The target is subunit B of the aspartyl/glutamyl-tRNA(Asn/Gln) amidotransferase from an unclassified member of the Mycoplasmatales, possibly just one domain of it.

Target sequence: MIKKENNLLFSAQEYENWATFFLNYLNPYFSDENFSLFQKRWKSYWKLFQLWKEKKLETDEIKNTVEQLITTKKSLAYLIKKYQKKEITDNSLIFSELEKLWDADLVKKYSLKPQKIQNFLLGQIKKQFPDLDMRKINEIISEFINKQQKS

Starting binder sequence: SGAAGGGRYSPRQRAALYRIFELYLEVFRLAQELEEEAEREPSPERRREIKREKRRLFLELDREGSRIYREARAQ

In silico complex, binder last:
Amino acid sequence: MIKKENNLLFSAQEYENWATFFLNYLNPYFSDENFSLFQKRWKSYWKLFQLWKEKKLETDEIKNTVEQLITTKKSLAYLIKKYQKKEITDNSLIFSELEKLWDADLVKKYSLKPQKIQNFLLGQIKKQFPDLDMRKINEIISEFINKQQKS
Amino acid sequence: SGAAGGGRYSPRQRAALYRIFELYLEVFRLAQELEEEAEREPSPERRREIKREKRRLFLELDREGSRIYREARAQ
């Protein structure tokens, strides 16, 4: 018997985070005919909630994961590895392209006008990877340049 | 301005859904704590007791959550 008055187990922010997660990602599948739907794989939904709070997954990855947990027997670990493999592959291809562009002339230009060169690299990469978010491409460019400067 | 009539949930329905969300959160958190306790428990007898407690929590979630949901939809 769960008492109705006991909201003191969690902070107001934790309750708000959970309500937001449930409404956005779980509620579309929720019904009185399937009320126990999320109990069967409760650990996976709980871990997915934590990953969502930590911003470790994109919105479409969370939506796909919930669908897969409901319709298949695939584990959350399997799905996460699949997203990570794709991310690693994309990063590797972008780094390879950046290495082709990153010559001595561009290094000098970068030291003088870093933002202009960052925007140039972004444009070049976006041409080859049009489906990737521009913010993600900028993060990869910054990571690449940082690695070049450490050597 | 006039409220957007015909919203998906009435105020009472939204309150009931929030209570259901809270029930899920409480049960998932308690179930996680029980699982961590079971990992530390060397006695097979005590581990079985912990598993029974987890099952009891999910049965309560199903009973109470379903009741709240049905009542909110009936209105």
């Amino acid at each position: 018997m769960i008492k109705k008055e006991n909201n003191l187990l969690f902070s107001a922010q934790e309750y708000e985070n959970w309500a937001t997660f449930f409404l956005n990602y779980l509620n579309p599948y929720f019904s009185d005919e399937n009320f126990s739907l999320f109990q069967k794989r409760w650990k996976s939904y709980w871990k997915l909630f934590q990953l969502w709070k930590e911003k470790k997954l994109e919105t479409d990855e969370i939506k796909n994961t919930v669908e897969q947990l409901i319709t298949t027997k695939k584990s959350l670990a399997y799905l996460i590895k699949k997203y990570q493999k794709k991310e690693i592959t994309d990063n590797s291809l972008i780094f390879s392209e950046l290495e082709k562009l990153w010559d001595a002339d561009l290094v000098k230009k970068y030291s003088l006008k870093p933002q202009k060169i960052q925007n140039f690299l972004l444009g070049q990469i976006k041409k080859q990877f049009p489906d990737l978010d521009m913010r993600k491409i900028n993060e990869i460019i910054s990571e690449f340049i940082n690695k070049q400067q450490k050597s | 301005s006039g409220a957007a009539g015909g919203g998906r949930y009435s105020p009472r329905q939204r309150a009931a859904l929030y209570r259901i969300f809270e029930l899920y959160l409480e049960v998932f958190r308690l179930a996680q704590e029980l699982e961590e306790e079971a990992e530390r428990e060397p006695s097979p007898e005590r581990r079985r007791e912990i598993k029974r407690e987890k099952r009891r929590l999910f049965l309560e979630l199903d009973r109470e959550g379903s009741r709240i949901y049905r009542e909110a939809r009936a209105q």

All structures and binding effects here are predicted, not measured, and may be mistaken.

The first mutant carries F58L, in the binder's second helix, where F58 rests against the target's Q39 and W42 and makes a backbone hydrogen bond to Q39. It ranks lower than the starting design. No reliable bound arrangement emerges, so we can only infer that leucine covers this surface less well than the ring.

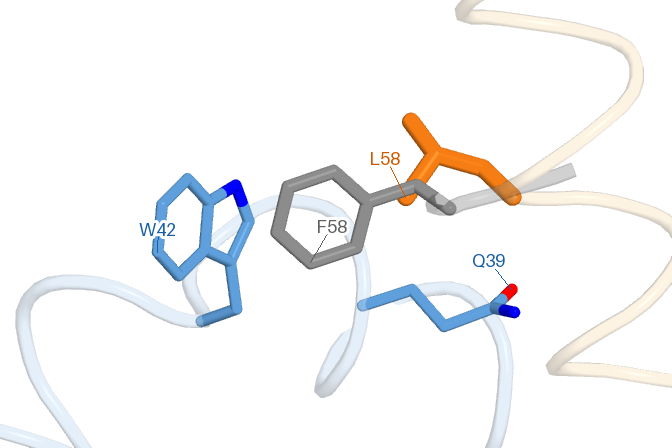
F58L beside target Q39 and W42, with the old side chain gray, the new one orange and target residues blue. Here and below, any dashes link polar atoms that lie close in one sampled model; a bond that most other predictions lack is treated as absent in the text.

L25F and F28D come together in the first helix. Binder L25 touches target F10, Y15, W18 and W46, while F28 lies against W18, W42 and W46. The pair comes out ahead in the prediction and becomes the running best. The binder shifts: F25 meets target L9, F10, W42 and W46, and D28 touches W42 and forms a salt bridge with K43. Binder R14 also pairs with target E16. A ring among hydrophobic residues and an acid beside a lysine both make sense, though this mutant cannot divide the credit.

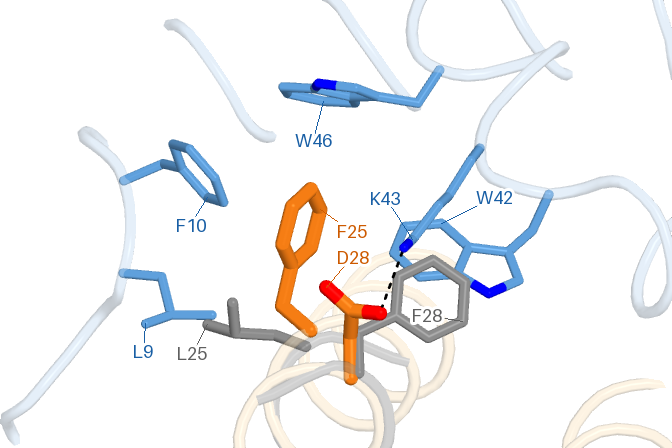
L25F and F28D near target L9, F10, W42, K43 and W46, with the old binder laid onto the new pose.

Y9F removes the hydroxyl from a binder loop residue that touches target L23 and hydrogen-bonds to N27. The ranking is about the same, and tyrosine stays. F9 keeps the L23 contact without the hydrogen bond, which suggests that this bond adds little.

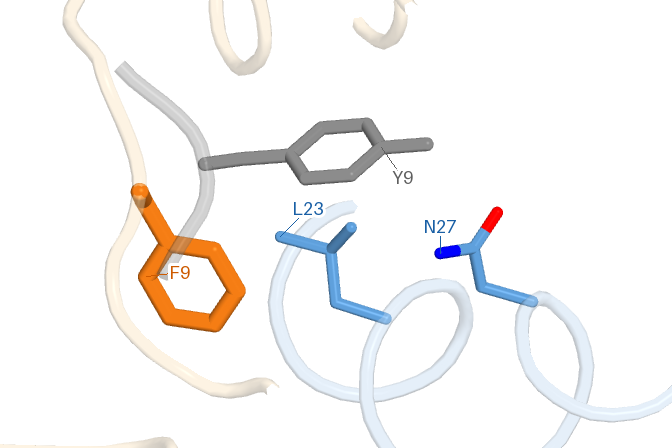
Y9F with target L23 and N27.

Y24N changes a first-helix tyrosine that lies against target F38, Q39 and W42 and hydrogen-bonds to Q39. The calculation favors it, making it the running best. N24 retains only the W42 contact, but binder F21 now reaches W42 too, and binder L61 meets target Q39. The smaller side chain may let its neighbors settle more closely.

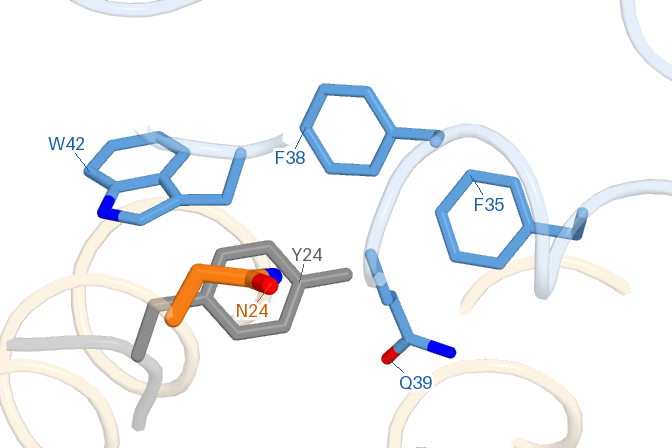
Y24N among target F35, F38, Q39 and W42.

N24Y and F25L restore the starting residues at two binder positions, where N24 touches target W42 and F25 touches F10 and W42. This mutant ranks far lower. Y24 recovers its former contacts and L25 meets F10, W42 and W46, yet binder F21 loses W42 and binder R29 ends up near the like-charged target K4. Crowding at position 24 may contribute, though both replacements could be involved. A residue can gain contacts while the design as a whole loses ground.

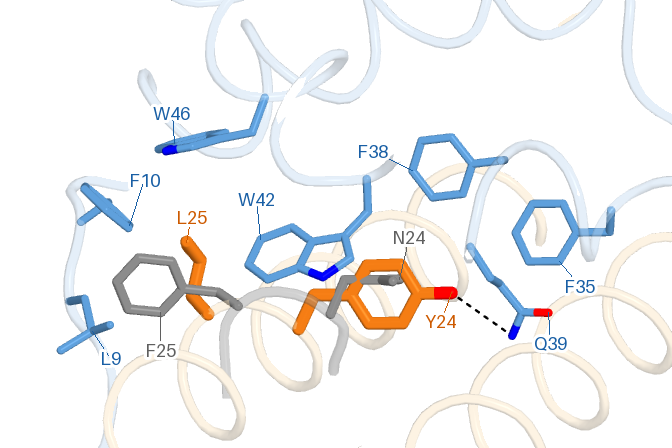
N24Y and F25L with target F10, F38, Q39, W42 and W46.

F21V is paired with S66A. Binder F21 sits among target F10, Y15, W18, W42 and W46, whereas S66, in the second helix, only grazes F35 and Q39. The prediction is essentially level, and neither replacement is kept. V21 still reaches Y15, W18 and W46, A66 brushes F35, and binder N24 gains a hydrogen bond to target Q39. Position 21 apparently can do without a ring, at least in this combination.

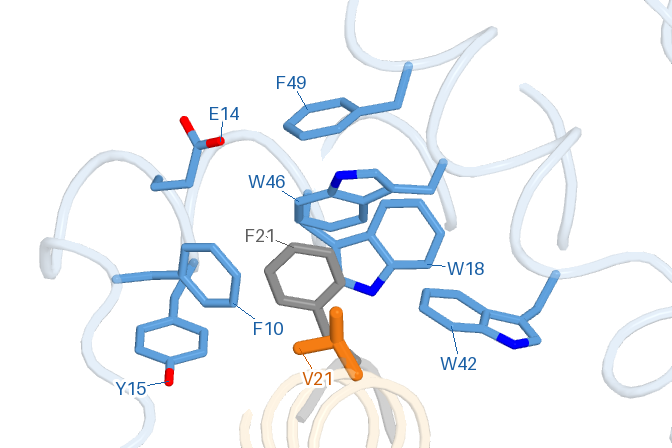
F21V amid target F10, Y15, W18, W42 and W46.

Y9N returns to the binder loop, where the tyrosine leans on target L23. The ranking hardly moves, so Y9 remains. Asparagine touches L23 as well, and its acceptance alongside phenylalanine suggests an undemanding position.

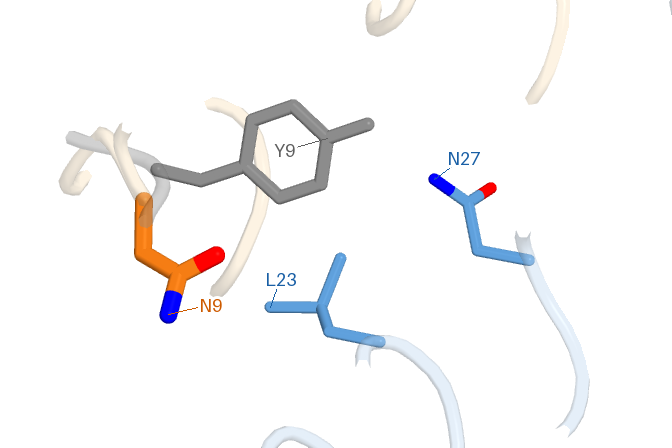
Y9N next to target L23 and N27.

Y18K and F21K put two lysines into the first helix. Binder Y18 contacts target Y15 and A19 and hydrogen-bonds to E16, and F21 occupies the aromatic cluster around target W18. The calculation strongly disfavors the pair and finds no dependable placement for the binder. Burying a charge at position 21 is a likely cost, although the effect of K18 cannot be separated from it.

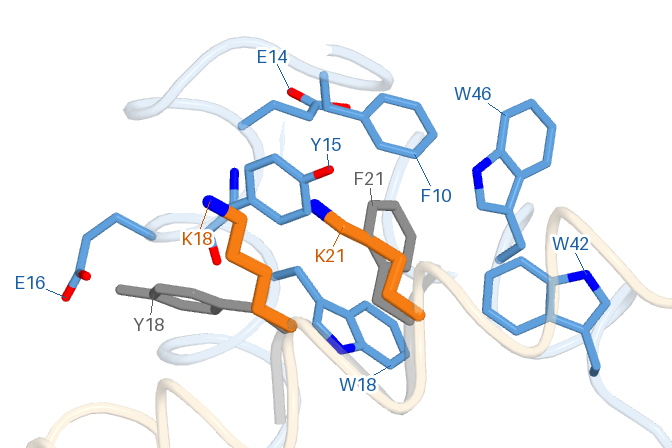
Y18K and F21K near target Y15, E16, W18, W42 and W46, with the mutant laid onto the earlier design's pose.

The next mutant combines F25E with E60N. Binder F25 touches target F10 and W42, and E60, in the second helix, touches M1 and I2. It comes out far behind in the prediction, with no trustworthy complex to inspect. Glutamate probably suits the hydrophobic surroundings of position 25 poorly, but losing E60 may also matter.

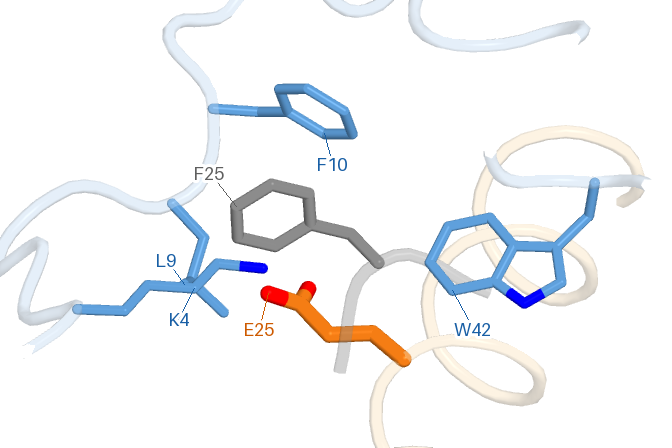
F25E with target K4, L9, F10 and W42.

F25L is now tried with D62T, exchanging the binder ring that meets target F10 and W42 and a second-helix aspartate that meets S36. The mutant ranks lower. T62 still touches S36, while L25 holds F10 but loses W42. Leucine may fill this site less well than phenylalanine, though the second replacement leaves that uncertain.

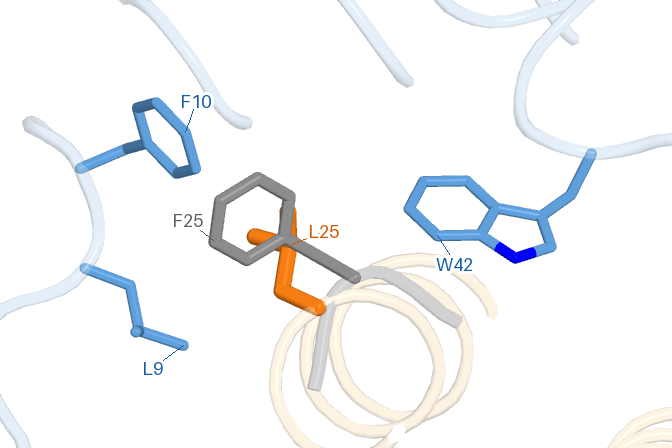
F25L beside target L9, F10 and W42.

D28A removes the binder carboxylate that forms a salt bridge with target K43. The calculation disfavors it by a wide margin and yields no convincing bound structure. Because this replacement is made alone, it shows that the prediction depends heavily on D28, most likely through its charge pairing with K43.

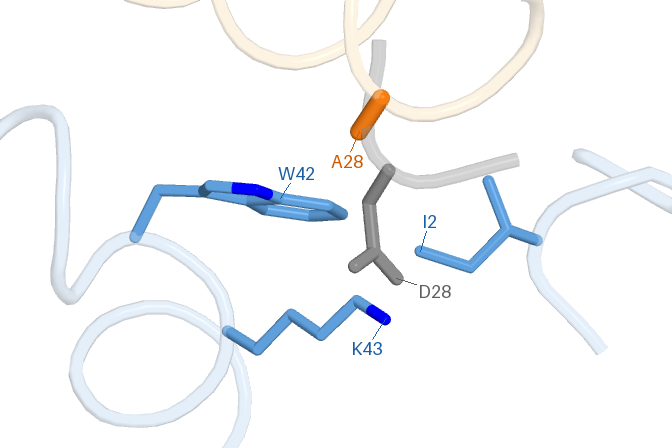
D28A with target I2, W42 and K43.

R14K exchanges one basic residue for another early in the first helix, where the arginine lies against target E16 in a salt bridge. The two designs rank about equally, and arginine is retained. K14 keeps the bridge, so either positive side chain seems to serve.

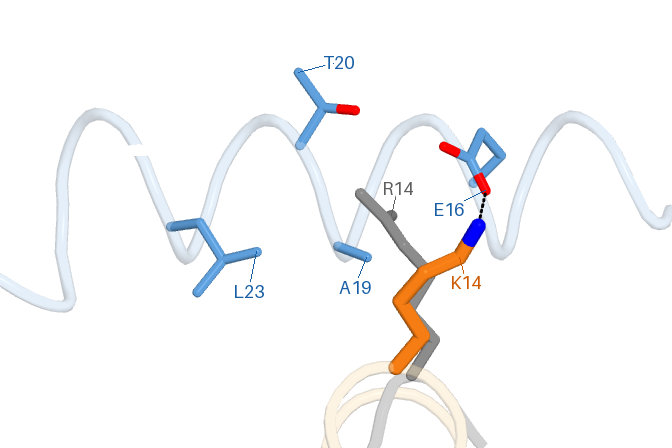
R14K near target E16, A19, T20 and L23.

F25D, on its own, replaces the binder ring in contact with target F10 and W42. It comes out behind in the prediction. D25 touches L9 and F10 but does not reach W42. A short, charged side chain is presumably costly to strip of water and covers little of this nonpolar patch, a reading that agrees with the earlier mutants at this position.

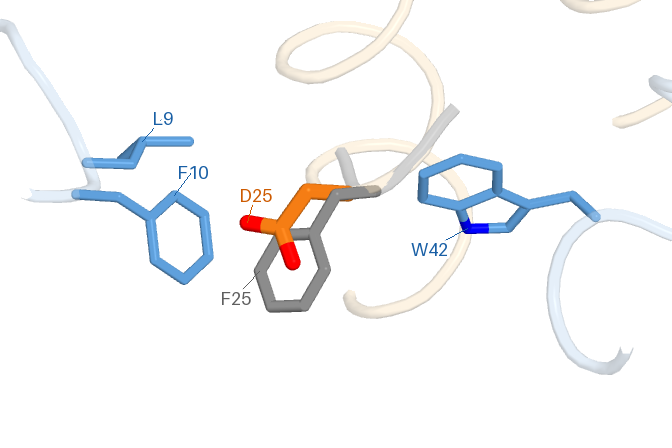
F25D against target L9, F10 and W42.

F21M changes the binder residue surrounded by target F10, Y15, W18, W42 and W46. The mutant ranks higher and takes over as the running best. M21 keeps W18, W42 and W46, gives up F10 and Y15, and reaches F38, while binder N24 hydrogen-bonds to target Q39. Methionine is nonpolar like phenylalanine and valine, but its long, flexible chain may fit between the target's rings better than either.

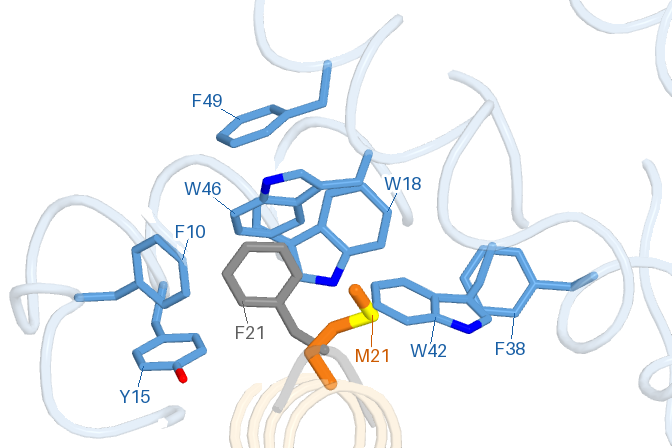
F21M among target F10, Y15, W18, F38, W42 and W46.

R14Y replaces the binder arginine that now touches target A19 as well as forming its salt bridge with E16. The calculation disfavors this mutant. Y14 lies against A19 and L23, the bridge is gone, and binder Y18 loses its own hydrogen bond to E16. Since lysine was tolerated, the missing positive charge is the likely reason.

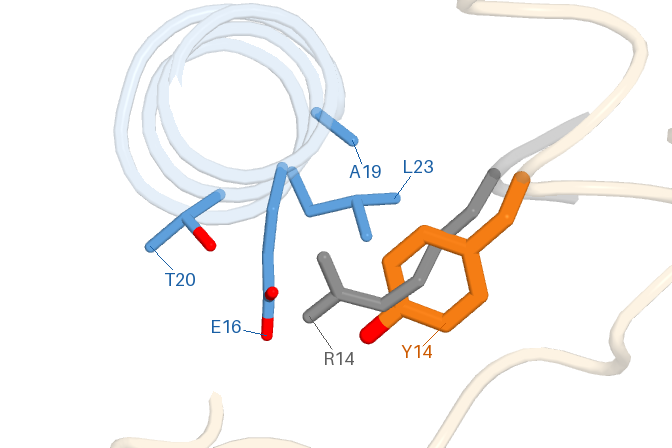
R14Y with target E16, A19, T20 and L23.

R14L and D28Q alter the binder residues that pair with target E16 and K43 and also touch A19 and W42, respectively. Together they rank far lower. L14 scarcely reaches A19, and Q28 stays against W42, but neither can form a salt bridge. The individual shares are unknown, though the result fits the single replacements that removed each charge.

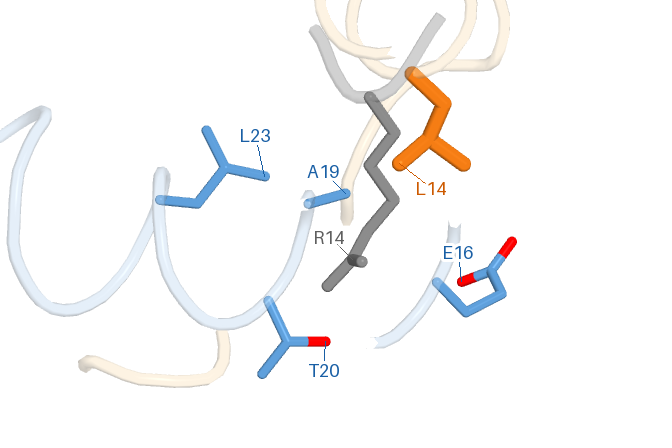
R14L near target E16, A19, T20 and L23.

E22Q and N24F are both in the first helix, where E22 touches target Y15, and N24 touches W42 and hydrogen-bonds to Q39. This mutant falls far behind in the prediction. Q22 makes only glancing contact with target N7, L8, L9 and Y15. F24 lies against F38, Q39 and W42 without the hydrogen bond. As with tyrosine, a ring at position 24 may be too bulky, but the change at 22 could share the cost.

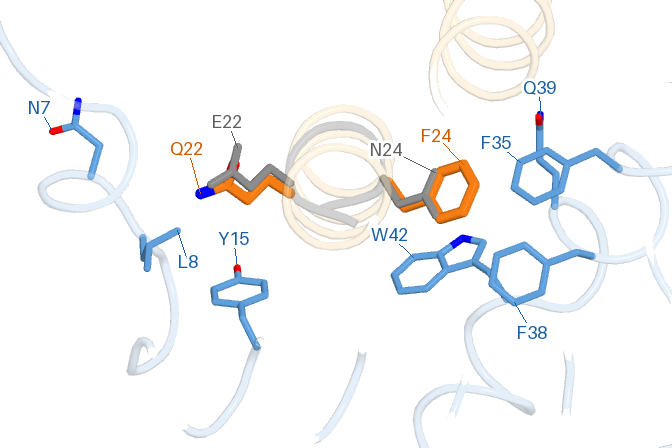
E22Q and N24F with target L8, Y15, F38, Q39 and W42.

Y18I comes with R52A. Binder Y18 rests on target Y15, E16 and A19 and hydrogen-bonds to E16, while R52, in the second helix, has no lasting contact with the target. The pair is favored by the calculation and becomes the running best. I18 touches the same residues without the hydrogen bond, and A52 has no lasting contact either. Elsewhere, binder R14 gains a hydrogen bond to the backbone of target E16, and binder M21 and F25 reach target Y15 and L9, respectively. A more compact residue at 18 may let the helix sit closer, but alanine could also help indirectly, as it readily forms helices.

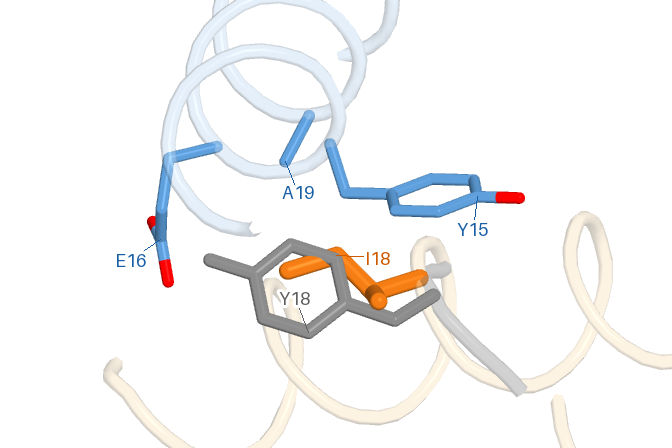
Y18I beside target Y15, E16 and A19.

L17V shortens a first-helix side chain that touches target F22 and L23. The ranking is little changed, so leucine stays. V17 keeps those contacts and adds W18 and A19, which suggests that either aliphatic residue fits.

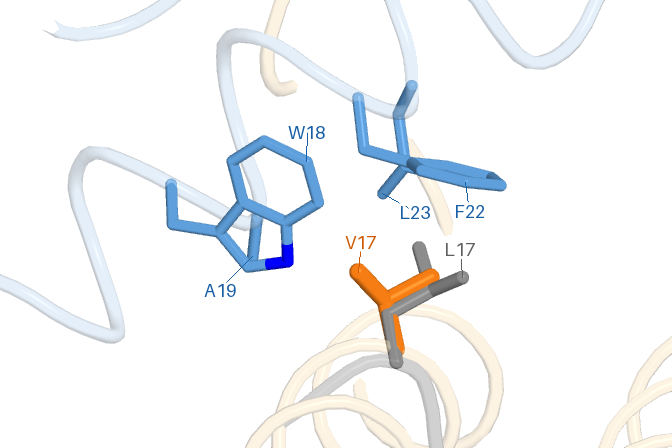
L17V with target W18, A19, F22 and L23.

The best design overall is therefore the one that gained Y18I and R52A, on top of L25F, F28D, Y24N and F21M. It ranks far higher than the starting design, and its interface is predicted with confidence.

Final binder sequence: SGAAGGGRYSPRQRAALIRIMELNFEVDRLAQELEEEAEREPSPERRREIKAEKRRLFLELDREGSRIYREARAQ

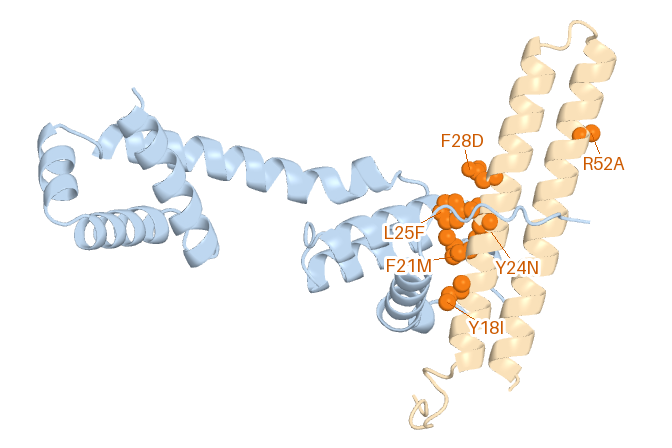
The whole final complex, with the target pale blue, the binder pale orange and side chains that differ from the start as orange spheres.

Against this target, the predictions favor a helix that presents nonpolar side chains to the aromatic surface formed by target F10, Y15, W18, F38, W42 and W46. Methionine is preferred at binder position 21 and phenylalanine at 25. Between them, position 24 does better with a small polar asparagine, able to hydrogen-bond to target Q39, than with a ring. Isoleucine at 18, tested only with A52, suits the patch around target Y15 and A19, and leucine or valine serves at 17.

The predictions also favor a matched charge on either side of this core: aspartate at binder position 28 for target K43, and arginine or lysine at 14 for target E16. Binder position 9 is tolerant. F58 was preferred to leucine, though only in the starting pose. The changes to avoid are removing either salt bridge, placing a bulky aromatic residue at 24, and putting a charge into the nonpolar core at 25 or, probably, at 21.